The binder covered an exposed strand on a YbgC/FadM family acyl-CoA thioesterase from Bacteroidota, along with the loop residues at either end and part of a neighboring helix. This surface offered backbone groups for hydrogen bonding amid a mix of hydrophobic, polar and charged side chains.

Target sequence: MFVHETKVKVRYAETDQMGIVHHANYALYYEIARTECFEASSGITYESMEADGVMLPLLELQCKYLKPAFYNQVLTVKCLVKELPTVRLNVEYEIYNEEEQLINIGKTTLVFVDKSTRKPCQPPAIFMDGIKQYFTA

Starting minibinder, 69 residues: GLDIVVERERDDDGNVKVTASLEDDGDVKATATLFRDPDGDRTLTLKASNIDFANPYFLLLIRIVFALQ

This is the structural model for those sequences.
């Protein structure tokens, strides 16, 4: 499997009046980490893939809220890709606070889509060449 | 036209479920569901039924279900 860790510093705009991260913003933390995970595993960016005509829209998201996060904390967002991607990319997330406590668990399913046909397609070969080495049996 | 259909339920075990669905002429395109157990633990689920309606509406649906929990 492939694993990537991203550090995210909680910004004021992401919090309520008590300095607690607003629940909707955990999906944004997933996106930040997933973007880095994508680049680290494949060597290409979302932008370059989209310029080549392949989109990666979100199909499903699940988010479990275990503990709050606060303004100015540095969170560790761990991305786990446990299955070799096909037309779908499944990513799991674990978010830890600075005390190494698990505060949030997530899952996303994304689908590779050909921009011109708007239909599901296979991942780009360069993406698969990069990530498949972590799934050798 | 686009409509948002909202439903709030409480089951016999004390769990609360809030669902916000984006519909286009009666076809469900995306759904956000917030589930809260009696201890207050919360799980958010988002699903898209149509890839073309992907990301622009997810944040709106999330905000709606948390407002009504």
């Amino acid at each position: 499997m492939f694993v990537h860790e991203t550090k995210v510093k909680v910004r004021y705009a992401e919090t309520d009046q008590m300095g607690i991260v607003h629940h909707a913003n955990y999906a944004l933390y997933y996106e930040i980490a997933r973007t880095e995970c994508f680049e680290a595993s494949s060597g290409i960016t979302y932008e370059s893939m989209e310029a080549d005509g392949v989109m990666l829209p979100l199909l499903e998201l699940q988010c479990k809220y275990l503990k709050p996060a606060f303004y100015n904390q540095v969170l560790t967002v761990k991305c786990l890709v446990k299955e070799l991607p096909t037309v779908r990319l499944n990513v799991e997330y674990e978010i830890y606070n600075e005390e190494e406590q698990l505060i949030n668990i997530g899952k996303t399913t994304l689908v590779f889509v050909d921009k011109s046909t708007r239909k599901p397609c296979q991942p780009p070969a360069i993406f698969m060449d990069g990530i498949k080495q972590y799934f050798t049996a | 036209g686009l409509d948002i259909v909202v439903e709030r339920e409480r089951d016999d075990d004390g769990n609360v479920k809030v669902t916000a669905s984006l519909e286009d002429d009666g076809d469900v395109k995306a759904t956000a569901t917030l589930f809260r157990d009696p201890d207050g633990d919360r799980t958010l689920t988002l699903k898209a039924s149509n890839i073309d309606f992907a990301n622009p509406y997810f944040l709106l649906l999330i905000r709606i279900v948390f407002a009504l929990q």

Strand 4 of the binder and the loop after it paired with the target strand, with R42, L44, L46 and A48 making backbone hydrogen bonds to target Y65, C63, L61 and L59, respectively. Binder helix 1 rested against target H23, A24, L58 and Y65. Below, residues belong to the binder unless marked as the target's. All structures and binding changes were computed predictions, and none was measured.

## Trial 1: T45H/F53I

T45, on strand 4, only grazed target L61 and Q62, and loop residue F53 had no stable contact. The pair was predicted to be advantageous and became the current lead. H45 lay against target E60 and Q62 and hydrogen-bonded to the glutamate. D52 gained a salt bridge to target R118, although R42, T43 and L44 each lost a contact. Histidine's longer polar reach offered a plausible reason, but neither replacement was tested alone.

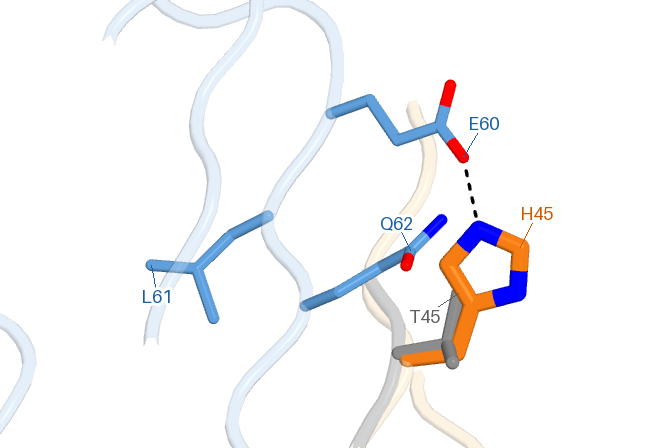
T45H beside target E60, L61 and Q62, with the old side chain gray, the new one orange and target residues blue. Only one of the repeated predictions is pictured each time, with dashes for its possible hydrogen bonds; the text counts only contacts that most of the models share.

## Trial 2: A48L/D52G

In the loop, A48 bonded to the backbone of target L59, and D52 formed the salt bridge to target R118. Replacing both was predicted to be damaging. L48 kept the backbone bond and touched target L58, but the salt bridge disappeared and H45 let go of target E60. The polar losses may have outweighed the added packing.

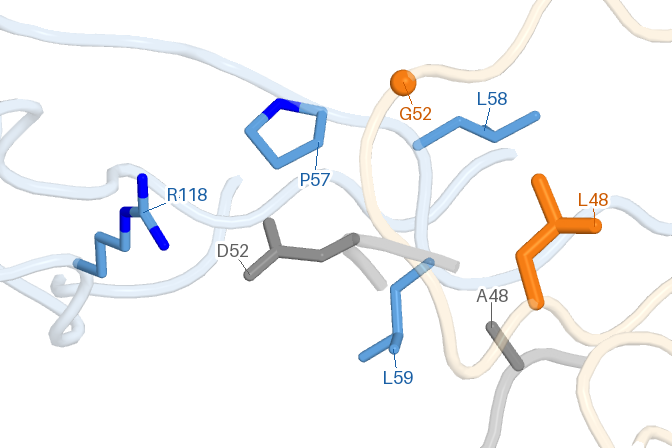
A48L/D52G with target P57, L58, L59 and R118.

## Trial 3: K47Y/R63Q

K47, on strand 4, brushed target L59 and E60, while R63, on helix 1, brushed target A24 and N25. The replacements were predicted to be tolerated, with no gain, and were not kept. Y47 packed more fully on the same neighbors, Q63 stayed marginal, and binder L59 lost contact with target L28.

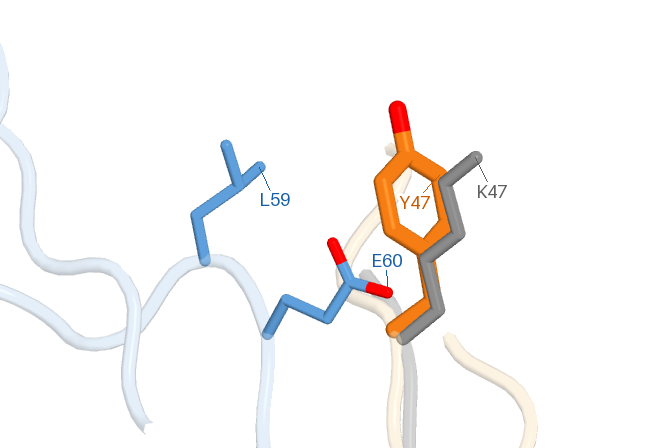
K47Y with target L59 and E60.

## Trial 4: D41I

D41, on strand 4, had no lasting contact with the target. Isoleucine was predicted to be advantageous here and entered the current lead. It packed against target K64 and L66, suggesting that a nonpolar side chain could use the lysine's hydrocarbon stem and the leucine in a way aspartate could not.

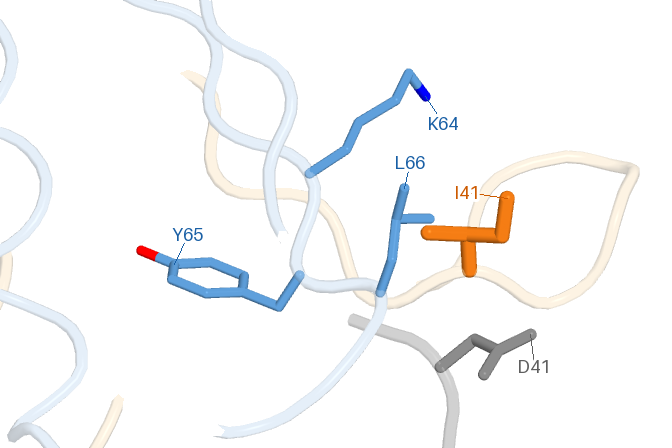
D41I with target K64, Y65 and L66.

## Trial 5: I51V

Loop residue I51 rested on target P57, L59 and V111. Shortening it was predicted to be tolerated, and the current lead stayed as it was. V51 lost only target V111, a contact that therefore seemed dispensable.

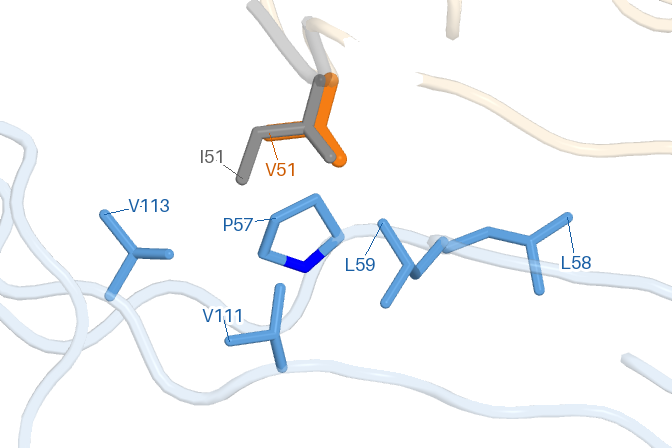
I51V with target P57, L58, L59, V111 and V113.

## Trial 6: I41N/H45T

I41 lay against target K64 and L66, and H45 engaged target E60 and Q62. This combination was predicted to be damaging. N41 made no stable contact, and T45 merely skimmed target L61 and Q62. Two earlier gains in contact were thus undone together, which probably explained the decline.

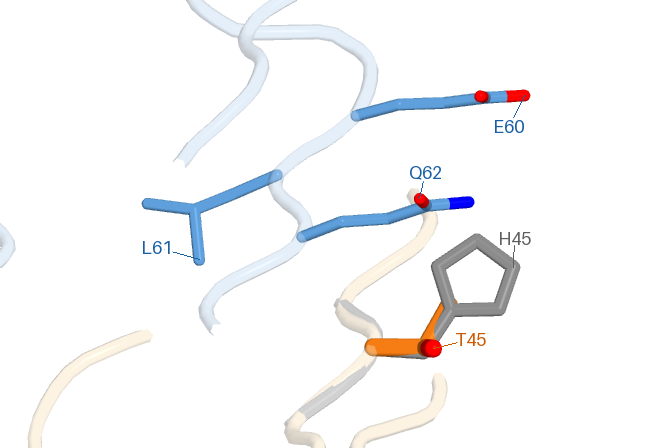
H45T with target E60, L61 and Q62.

## Trial 7: R42L/H45K

R42 hydrogen-bonded to target H23 and to the backbone of target Y65, while H45 contacted target E60 and Q62. Predicted to be neutral, the pair was not adopted. L42 kept the backbone bond and exchanged target H23 for packing on target Y65, and K45 touched only target Q62. Nearby, T43 and L44 gained packing as L46 lost some, so the changes may have balanced.

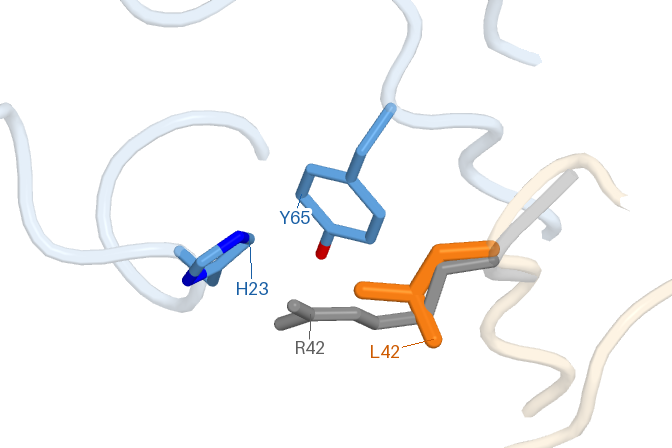
R42L with target H23 and Y65.

## Trial 8: D37L/R63M

In the current lead, D37 on strand 3 formed a salt bridge with target K64, and R63 hydrogen-bonded to and leaned on target H22. The predicted effect was damaging. L37 had no stable partner, and M63 scarcely reached target A24. Neither nonpolar side chain could supply the lost polar bond, a likely cause, though their separate shares were unknown.

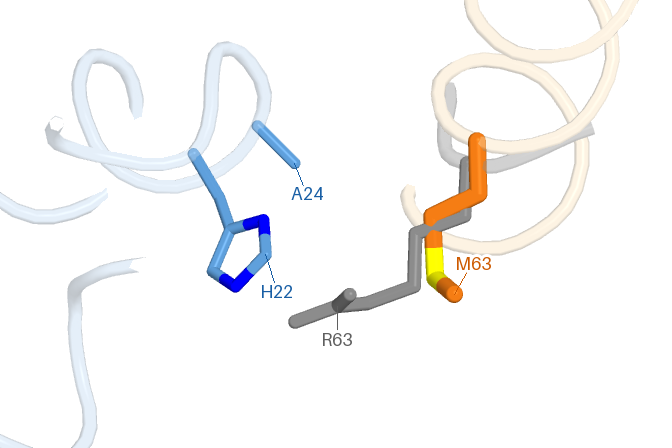
R63M with target H22 and A24.

## Trial 9: T43W/L44P

Within strand 4, T43 hydrogen-bonded to target K64, while L44 paired with the backbone of target C63 and touched target Y65. These replacements were predicted to be severely damaging, and the binder could no longer be placed reliably on the target. Proline lacks an amide hydrogen and fits poorly in a paired strand, making it the likelier culprit, although the bulky tryptophan may have contributed.

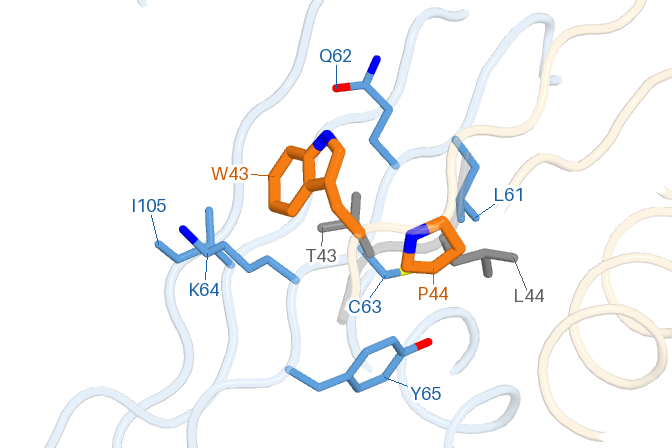
T43W/L44P with target L61 through Y65 and I105.

## Trial 10: R42L/A48G

R42 bonded to target H23 and Y65, and A48 both bonded to and packed against target L59. The pair was predicted to be advantageous and was carried into the current lead. Both positions retained only their backbone bonds, but the loop's contacts shifted. N50 met target P57, while I51 left target P57 and V111 for packing and a new backbone hydrogen bond with target L58. Glycine's flexibility may have let the strand pairing extend. R42L had brought no gain alongside H45K in trial 7, but A48G was never isolated.

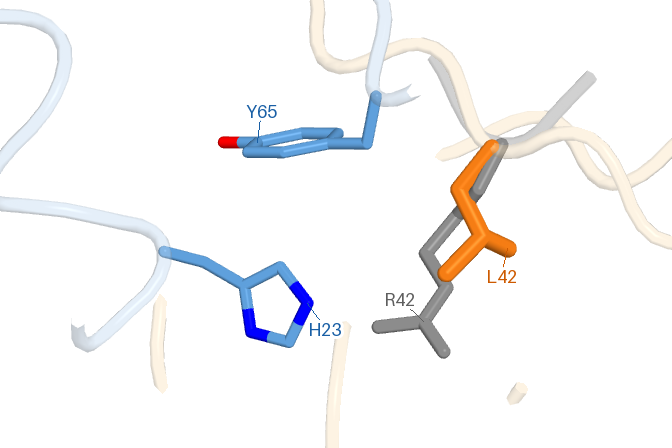
R42L beside target H23 and Y65.

## Trial 11: L42I

L42 held target Y65 through its backbone alone. Its isomer was predicted to be tolerated and was not retained. I42 added packing on that tyrosine, and I41 touched target L66, apparently to little effect.

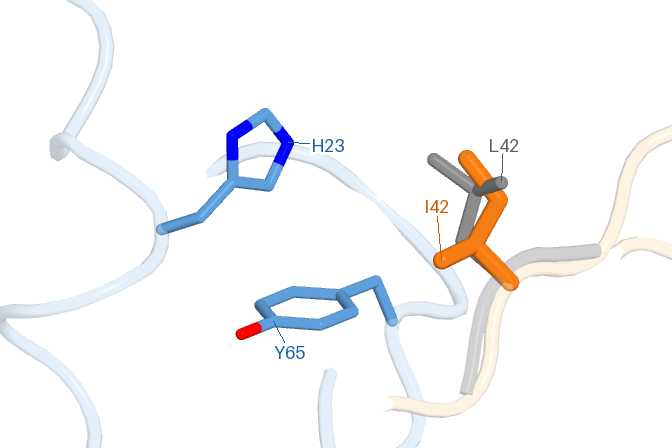
L42I with target H23 and Y65.

## Trial 12: L46E/I53L

L46, on strand 4, met target L61 through both backbone and side chain, and I53 now touched target A27. The prediction was strongly damaging. E46 kept only the backbone bond, L53 had no stable contact, and N50 and I51 lost their hold on target P57 and L58. A charge beside the target leucine was probably unfavorable, though I53L could have shared the blame.

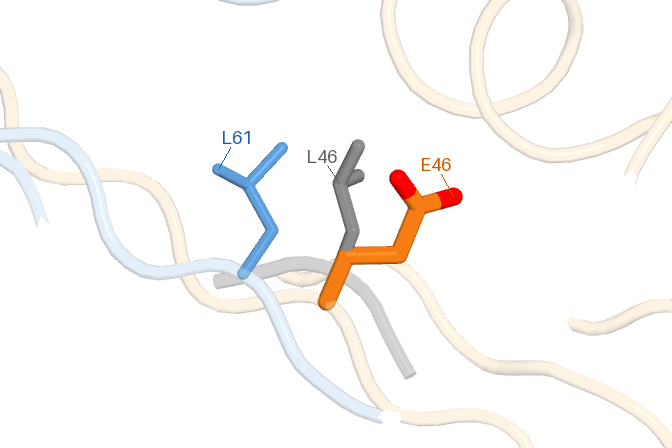
L46E with target L61.

## Trial 13: L46Y/I51V

L46 sat against target L61, while I51 contacted target L58, L59 and E60. Together the replacements were predicted to be highly damaging. Y46 kept its backbone bond without the packing, V51 only grazed target R118, and N50 and I53 lost their contacts. Tyrosine may have been too large or polar for the site. Valine had been tolerated in trial 5, but that was before the loop shifted, so it remained a possible cause.

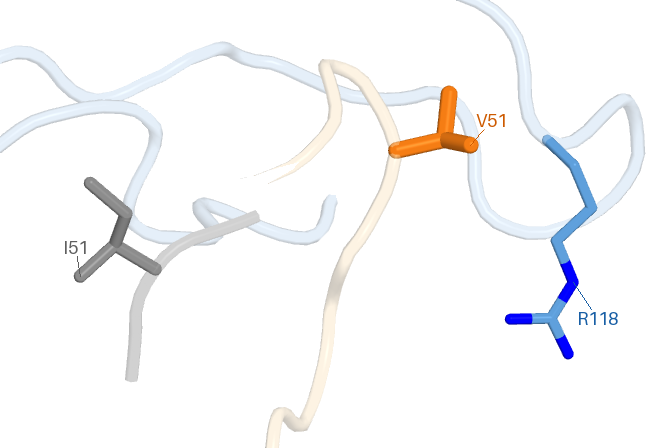
I51V with target R118, the old binder laid onto the new pose.

## Trial 14: L46R/F66L

L46 adjoined target L61, and F66, on helix 1, lay against target H23 and Y65. A severely damaging effect was predicted. R46 preserved only the backbone bond, L66 reached only target H23, and the loop again released target P57 and L58. The resemblance to trial 12 suggested that either charge was unsuitable at position 46, although the lost aromatic ring may also have mattered.

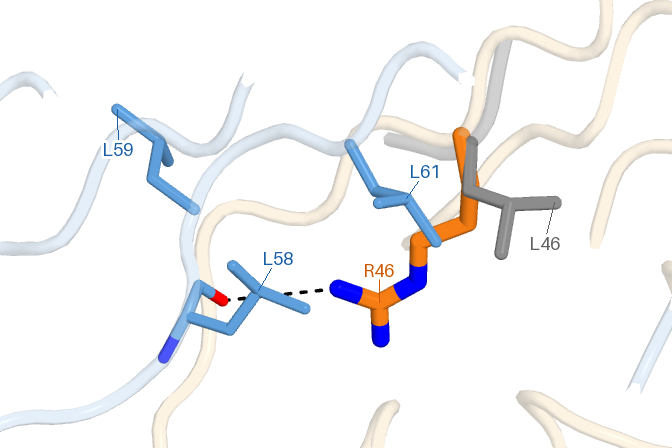
L46R with target L58, L59 and L61.

## Trial 15: I41W

I41 rested on target K64. Tryptophan was predicted to be tolerated, leaving the current lead unchanged. W41 covered target K64 and L66, D37 regained its salt bridge, and I53 touched target L28. Hydrophobic character seemed to matter more here than size.

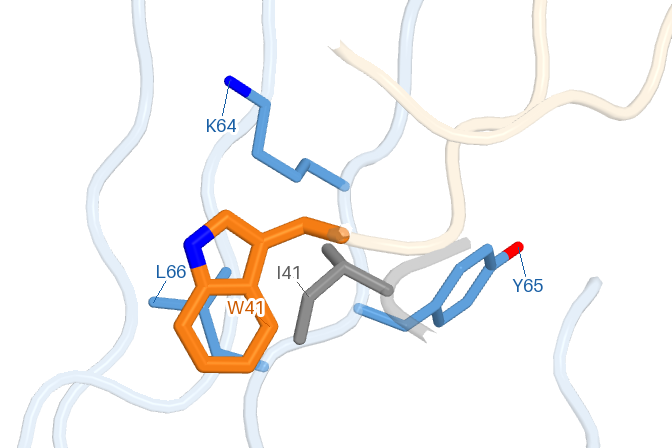
I41W with target K64, Y65 and L66.

## Trial 16: T43Y/L46I

T43 packed against target K64, and L46 against target L61. This pair was predicted to be strongly damaging. Both new residues nevertheless kept those contacts, the backbone bond survived, and I41, H45 and I53 gained packing. The contacts did not explain the result.

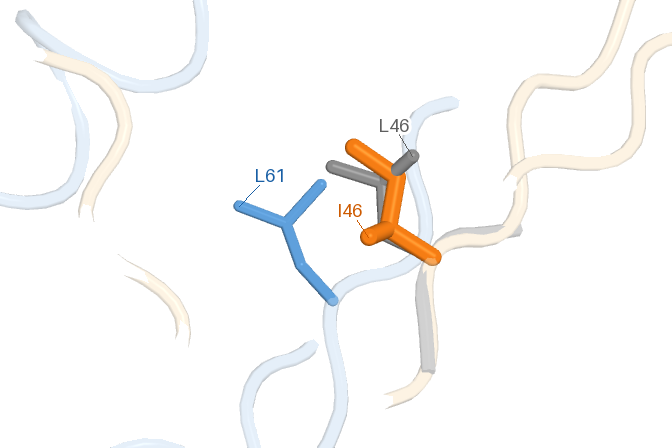
L46I with target L61.

## Trial 17: L42V

L42 was paired with the backbone of target Y65. The smaller valine was predicted to be neutral and was not kept. It maintained the bond and packed on the tyrosine, as isoleucine had, suggesting that this position worked mainly through its backbone.

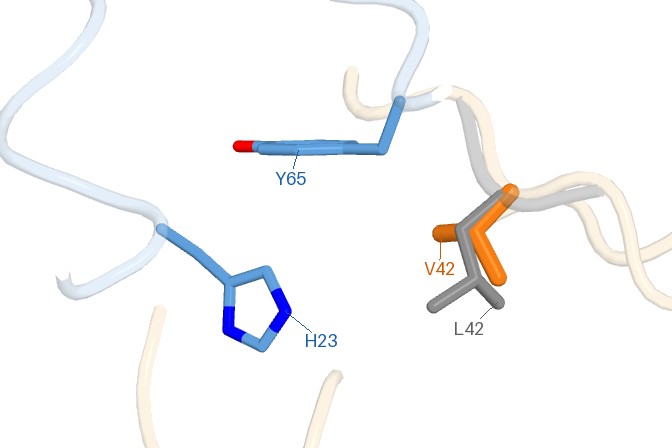
L42V with target H23 and Y65.

## Trial 18: I51F

I51 bonded to the backbone of target L58 and nestled against target L58, L59 and E60. Phenylalanine was predicted to be severely damaging. F51 lay instead on target P57, V111 and V113 without the backbone bond, and L44, K47 and N50 lost contacts. The ring probably did not fit the isoleucine's site and displaced the loop, a cost that new packing elsewhere did not offset.

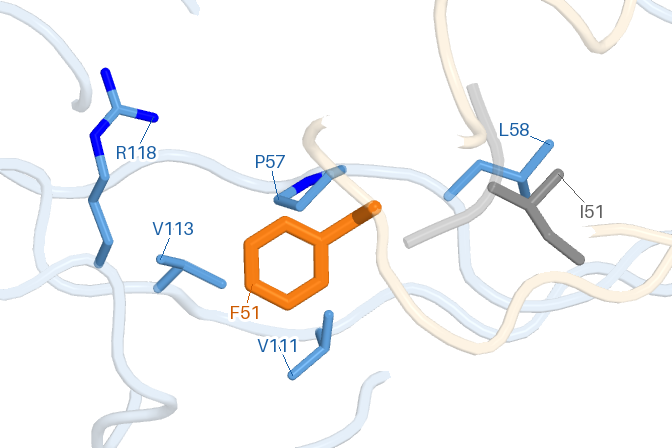
I51F with target P57, L58, V111, V113 and R118, the old binder laid onto the new pose.

## Final design

The best design came from trial 10 and carried D41I/R42L/T45H/A48G/F53I. Its interface was modelled with confidence, and its predicted binding was far better than that of the start.

Final sequence: GLDIVVERERDDDGNVKVTASLEDDGDVKATATLFRDPDGILTLHLKGSNIDIANPYFLLLIRIVFALQ

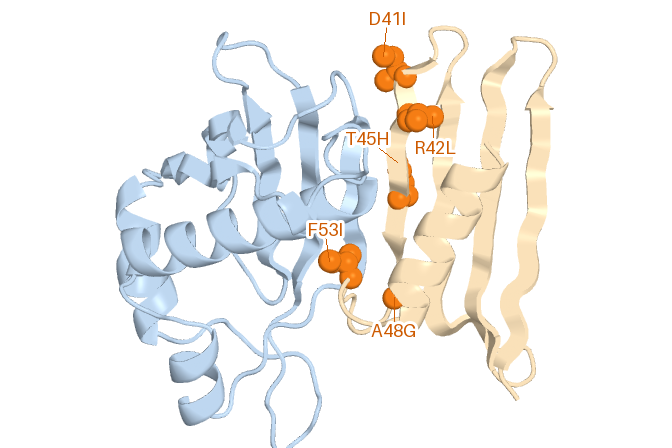
The final complex, with the target pale blue, the binder pale orange and side chains that differ from the start as orange spheres.

The predictions favored an unbroken binder strand, with positions 42, 44, 46 and 48 bonded to the backbone of target Y65, C63, L61 and L59, and position 51 extending the pairing to target L58. They preferred a hydrophobic side chain at 41 near target K64, leucine at 46 against target L61, and isoleucine at 51. Histidine at 45 and glycine at 48 were also favored, though the evidence for these, as for L46, came from paired replacements. Position 42 accepted leucine, isoleucine or valine, and F66 supplied packing on target H23 and Y65.

The clearest single replacement to avoid was phenylalanine at 51. Paired trials also argued against proline within the strand, aromatic residues at 43, any of the tested substitutes for L46, and removal of the charged side chains at 37, 52 and 63. Extra packing alone often brought no predicted benefit.